The surface this nanobody covers on the histidine utilization repressor of Enterobacteriaceae is a patch where a helix ends and turns into a short loop, with other helices alongside. It offers aromatic rings, backbone groups and a few polar side chains. The structures we will discuss are computed, and every verdict on binding comes from calculation rather than experiment.

Here is the target: MYSSRSRSAPAPFYETVKQDICKKIADGVWQPHDRIPSEAELVAQYGFSRMTINRALRELTDEGWLVRLQGVGTFVAEPKRPVRAV

And here is the starting nanobody: QVQLQESGGGLVQAGGSLRLSCAASGGISNIFSLAWFRQAPGKAREFAAGIMVSNGATDYEDSVKGRFTISRDNAKNTMYLQMNSLKPEDTAVYYCAANERYYYYDTGSDGLRMYWGKGTQVTVSS

Modelled complex:
Amino acid sequence: MYSSRSRSAPAPFYETVKQDICKKIADGVWQPHDRIPSEAELVAQYGFSRMTINRALRELTDEGWLVRLQGVGTFVAEPKRPVRAV
Amino acid sequence: QVQLQESGGGLVQAGGSLRLSCAASGGISNIFSLAWFRQAPGKAREFAAGIMVSNGATDYEDSVKGRFTISRDNAKNTMYLQMNSLKPEDTAVYYCAANERYYYYDTGSDGLRMYWGKGTQVTVSS
């Protein structure tokens, strides 16, 4: 019998936030360089904890959807080119 | 239109417990999450606890984690907040909130709408 690792799986809350933000960007509701709502505003809009919102924003930033400027805000990233000139 | 009514607030001594209730009525078929927010005097309203309708997963603000438990009774369309080990800093108006996801057919996009109750006062004396 193996021990379960699923207990460390992400809460469904943060995935919901990520999907919604990606959809708004993909649909053009938010344009590159637009400032998205703050963590506090997103907490109020979703009814999720600050930790959950922070995780969603951190993952989207790591994935290239957002740019976080500490103390300033979170912004929609420029679309990445399909092929980089290296 | 979703309507939310909180109850169960009151005065309690530090270390005590209260259980808040939130009864929901109206068109609640698209509600995907429920939450409790609180607003202390002179402060912004802040998240306390939330629960996903689809699977019952819960989320808590760090300041209440381990002391508060959110739950719901699907048969009664009622959400609860069990508050234990209460502290004076828990004194606030507590609001029940419901998050509706809706779809704009003309744009093909989703939107969020949060419905709020009128609030119930919780006062924790030292």

Residues are numbered straight along each chain, without an antibody numbering scheme. At the outset, the binder's framework residues Phe37 and Phe47 lie over the target's Val43 to Ser49 stretch. CDR1 meets the target's Tyr46 to Phe48, CDR2 covers its Phe13 and Ser49, and CDR3 reaches its Ala44 to Tyr46 and forms a salt bridge from Arg101 to the target's Asp20. Each step is compared with the parent sequence, the best design up to that point.

We begin with S33V in CDR1, which gives a predicted gain. Serine donates or accepts a hydrogen bond at the backbone of the target's Tyr46; valine gives that up and rests against the target's Gly47 and Phe48. A compact nonpolar group probably suits this spot beside an aromatic ring better than a hydroxyl does. Val33 joins the parent sequence.

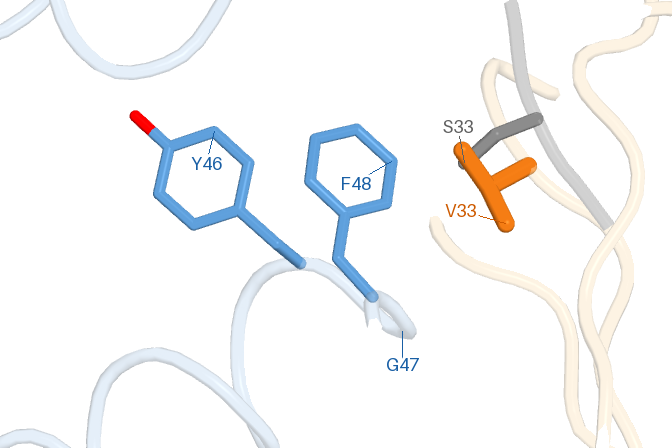
S33V beside the target's Tyr46, Gly47 and Phe48, with the old side chain gray, the new one orange and target residues blue. Each close-up shows one of several predicted models, with close polar atoms joined by dashes; the discussion ignores those that don't recur across predictions.

Next, T58S in CDR2 leaves predicted binding essentially unchanged. Both threonine and serine only graze the target's Phe13, so the missing methyl group seems to matter little. We keep Thr58.

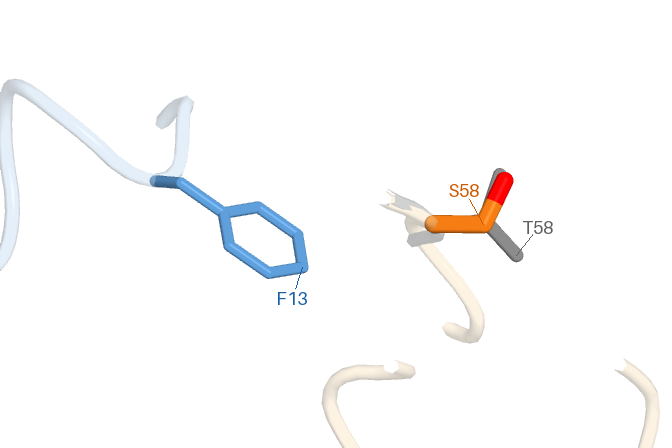
T58S with the target's Phe13.

In CDR3, T107N makes no real difference to the prediction. Threonine leans on the target's Val29, whereas asparagine just brushes it, which suggests that this contact contributes little. The parent sequence stands.

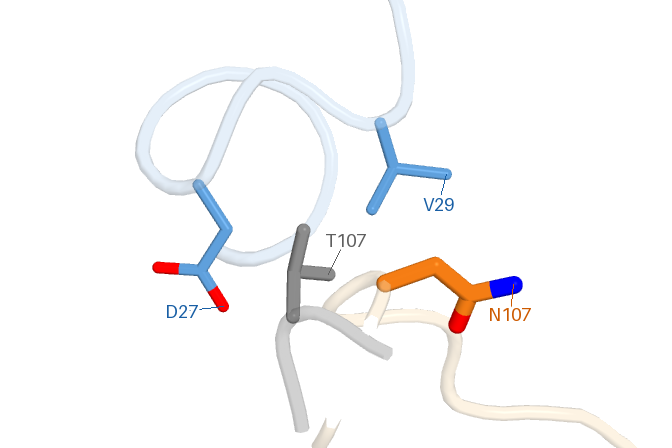
T107N with the target's Asp27 and Val29.

With D59M, in CDR2, comes a large predicted loss. The aspartate sits against the target's Phe13 and Ser49, and hydrogen-bonds to the backbone and side chain of Ser49 and to Thr52. With methionine, the binder can no longer be placed on the target reliably. A longer, nonpolar side chain cannot reproduce that network, which is the likely cause. Asp59 stays.

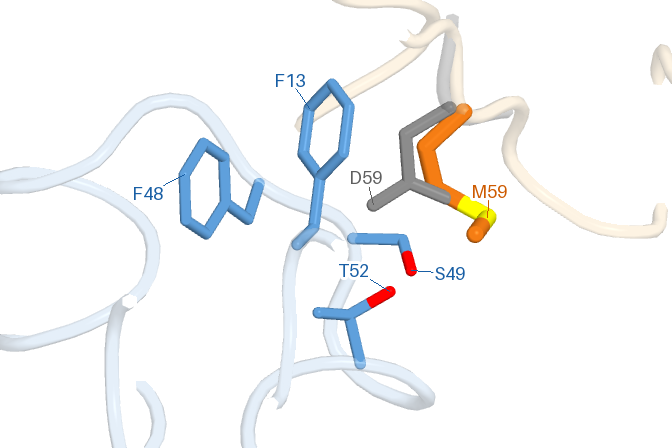
D59M laid onto the earlier design's pose, with the target's Phe13, Phe48, Ser49 and Thr52.

For M52D, also in CDR2, the result is a predicted loss. Both side chains contact the target's Phe13, so the contacts alone do not explain it. A short, negatively charged group may simply be a poorer neighbour for that ring than a long, flexible chain. The edit is dropped.

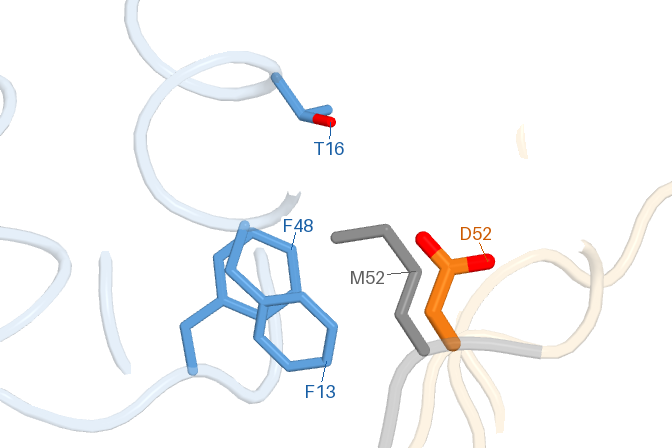
M52D with the target's Phe13, Thr16 and Phe48.

Back in CDR3, L112F produces a large predicted loss. Leucine nestles against the target's Tyr46, while the phenylalanine variant has no dependable binding position. Pairing two aromatic rings can be favourable, but here the bigger, flatter side chain may not fit. Leu112 remains.

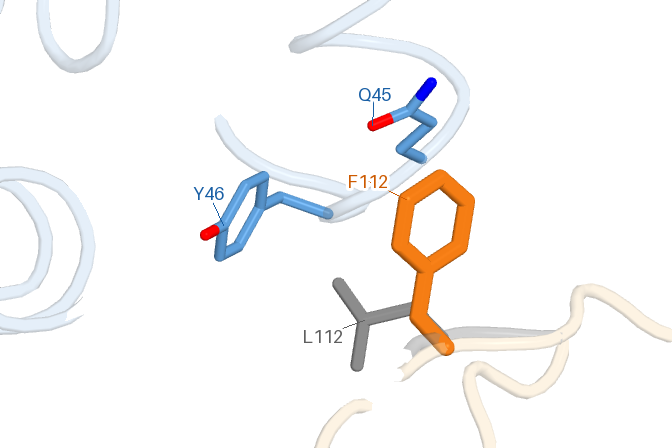
L112F laid onto the earlier design's pose, with the target's Gln45 and Tyr46.

The edit G50Q in CDR2 brings a large predicted loss too. The binder's glycine only skims the target's Phe13 and Gly47, yet with glutamine the modelled complex becomes uncertain. Glycine has no side chain, and its value here may be the room it leaves. We retain it.

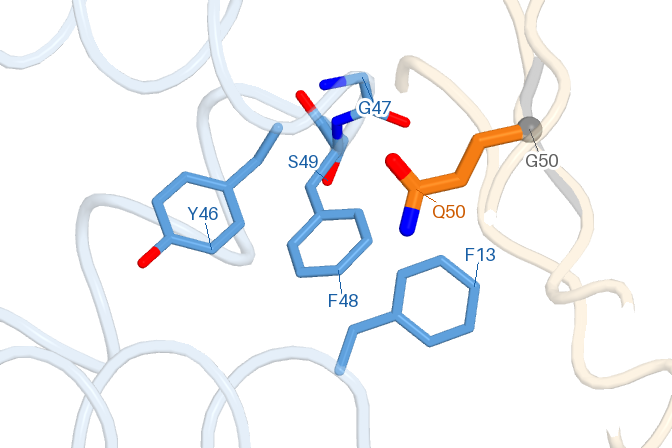
G50Q superimposed on the earlier design's pose, with the target's Phe13 and Tyr46 to Ser49.

Returning to CDR3, T107S is neutral in the prediction. Threonine's contact with the target's Val29 disappears and serine finds no consistent partner, again suggesting that the contact is dispensable. Thr107 stays.

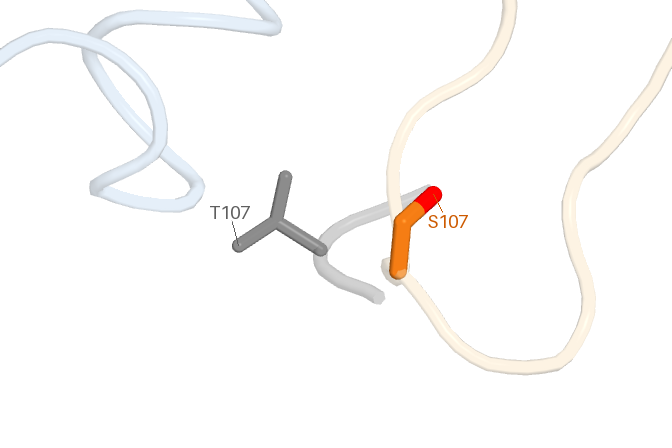
T107S, with the old binder laid onto the new pose and no target residue near enough to draw.

Now V33I, and a predicted loss. Valine lies against the target's Gly47 and Phe48; isoleucine keeps Phe48 but trades Gly47 for Phe13. The extra carbon reaches another ring, though perhaps at the cost of a snug fit over the loop. Valine holds its place.

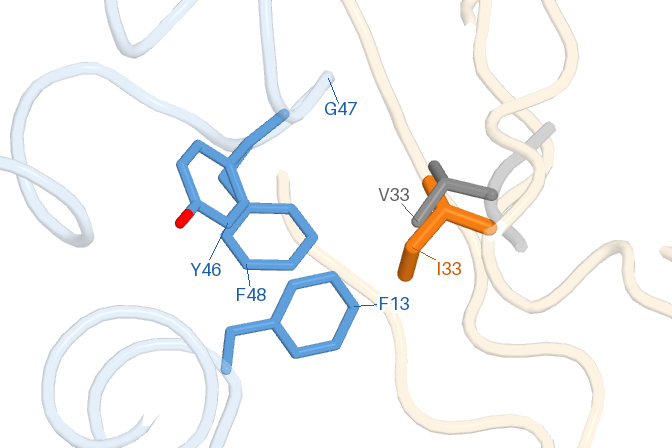
V33I with the target's Phe13, Tyr46, Gly47 and Phe48.

At the same position, V33T also registers a predicted loss. Threonine keeps the contact with the target's Phe48 and loses the one with Gly47. It has nearly valine's shape, with a hydroxyl in place of a methyl, so polarity is the probable problem, as it may have been for serine. We stay with Val33.

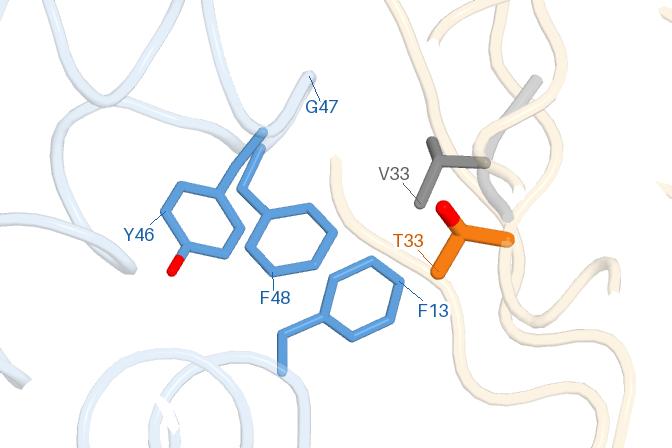
V33T with the target's Phe13, Tyr46, Gly47 and Phe48.

The step G50Y ends in a large predicted loss. Where glycine lightly touched the target's Phe13 and Gly47, tyrosine leaves the binder without a trustworthy placement. A flexible amide and an aromatic ring have now fared alike, which points to lack of space as the shared cause. Gly50 is kept.

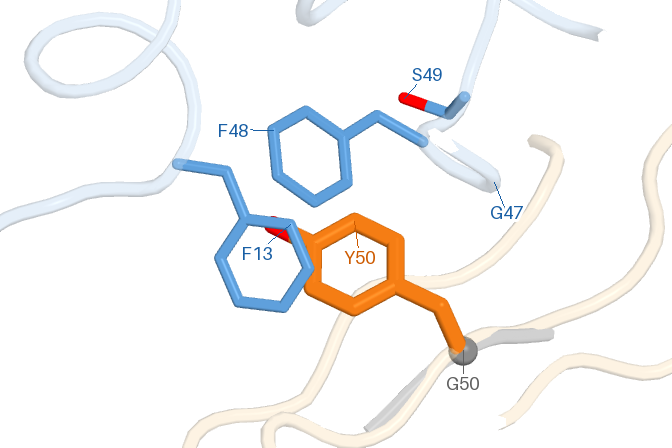
G50Y laid onto the earlier design's pose, with the target's Phe13, Gly47, Phe48 and Ser49.

A large predicted loss follows L112A as well. Leucine's contact with the target's Tyr46 is gone, and alanine makes only a glancing approach to Gln45. Taken with the phenylalanine result, this suggests a site that needs filling with a side chain of the appropriate size and shape. The parent sequence keeps leucine.

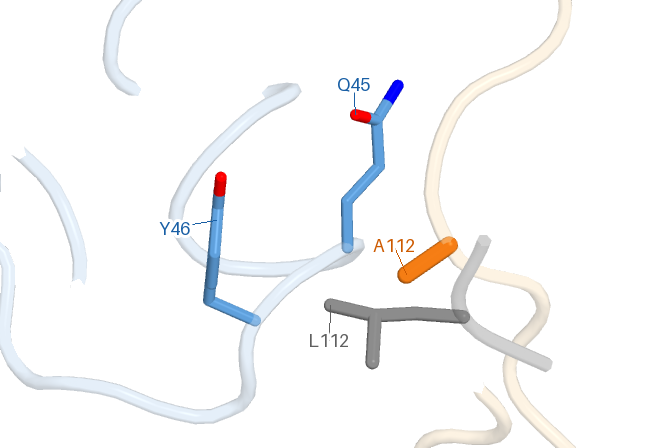
L112A with the target's Gln45 and Tyr46.

In CDR2, N55S yields neither a predicted gain nor a loss. Asparagine and serine both sit against the target's Pro10, so either small polar residue appears to serve. Asn55 remains.

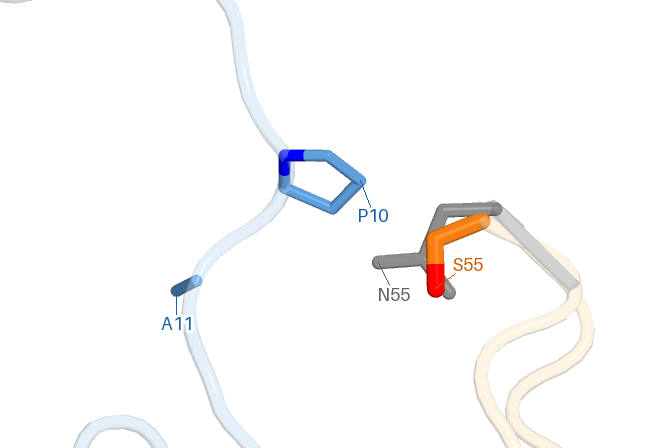
N55S with the target's Pro10 and Ala11.

We turn to L34M in CDR1, for a predicted gain. Neither leucine nor methionine makes a lasting contact with the target, although the binder's Ser109, over in CDR3, now meets the target's Val29. This position usually faces into a nanobody's core, so methionine may subtly adjust how the loops are presented; the contacts do not establish a mechanism. Met34 enters the parent sequence alongside Val33.

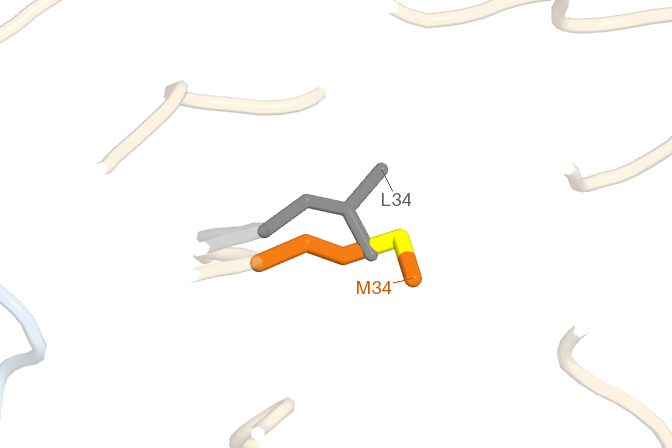
L34M, with no target residue close enough to draw.

On this new parent sequence, V33I gives a large predicted loss. Isoleucine now keeps valine's contacts with the target's Gly47 and Phe48 and adds Phe13, but the binder's Met52 loses the contact it has with Phe48 in this parent. Both isoleucine results are consistent with crowding, and they show that touching more of the target need not help. Val33 stays.

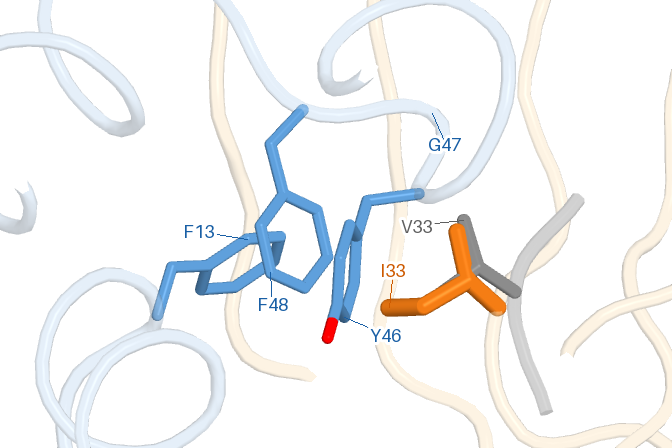
V33I with the target's Phe13, Tyr46, Gly47 and Phe48.

From M52R we get a predicted gain. Methionine lies against the target's Phe13 and Phe48; arginine keeps Phe13, lets go of Phe48 and hydrogen-bonds to the backbone of Ala11. Elsewhere, the binder's Phe32 loses touch with the target's Thr16. Arginine's long stem can plausibly stand in for methionine beside the ring while its tip donates to a backbone carbonyl, things that aspartate is ill suited to do. Arg52 is carried forward.

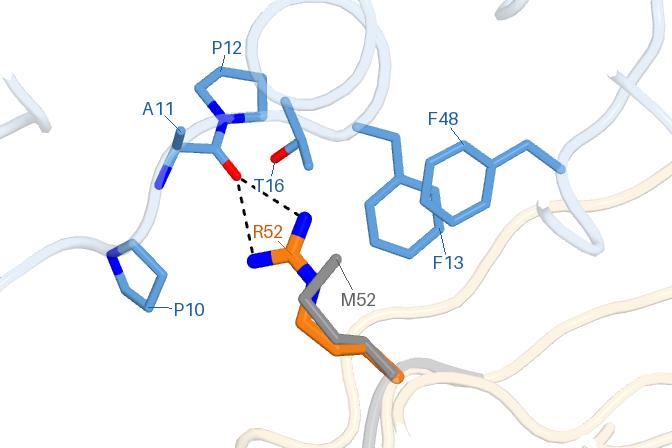
M52R with the target's Pro10 to Phe13, Thr16 and Phe48.

Tried on this parent sequence, T107N leaves the prediction about level. Threonine now only brushes the target's Val29, and asparagine has no persistent contact, so little is at stake. We keep threonine.

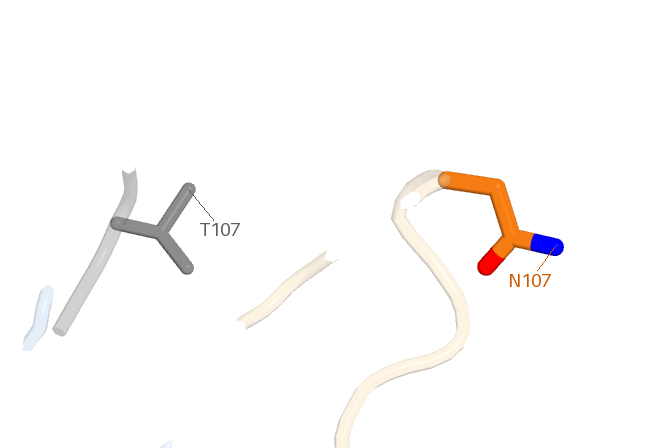
T107N, with the old binder laid onto the new pose and no target residue within drawing range.

The best design therefore carries S33V, L34M and M52R. Together they give a large predicted gain over the start, with a confidently modelled interface.

Its sequence is: QVQLQESGGGLVQAGGSLRLSCAASGGISNIFVMAWFRQAPGKAREFAAGIRVSNGATDYEDSVKGRFTISRDNAKNTMYLQMNSLKPEDTAVYYCAANERYYYYDTGSDGLRMYWGKGTQVTVSS

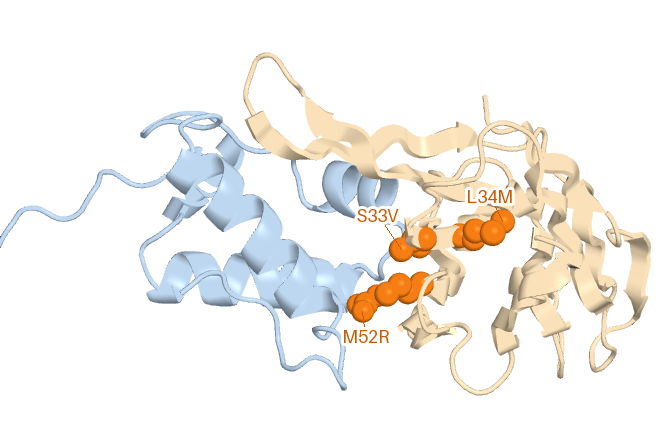
The whole final complex, with the target pale blue, the binder pale orange and the side chains that differ from the start as orange spheres.

So what does this target want from a binder? The predictions favor close, mostly nonpolar coverage of its Val43 to Ser49 stretch. That means a compact valine at binder position 33 against the target's Gly47 and Phe48, leucine at 112 against its Tyr46, and glycine at 50 to leave room. The binder's Phe32, Phe37 and Phe47 complete that cover, though they were never varied.

Around this patch, the predictions favor well-placed polar groups: Asp59 for the target's Ser49 and Thr52, and Arg52, which lies along its Phe13 and reaches the Ala11 backbone. The binder's Asn99 bonds to the backbone of the target's Gln45 and Tyr46, and Arg101 pairs with its Asp20, both also untested by edits. Methionine is preferred to leucine at binder position 34, apparently indirectly, while 55, 58 and 107 tolerate the small polar swaps tried.

The edits to avoid, on these predictions, are bulk at binder position 50, a hydroxyl or a larger side chain at 33, a short acidic residue at 52, a much smaller or aromatic residue at 112, and a nonpolar replacement for the hydrogen-bonding aspartate at 59.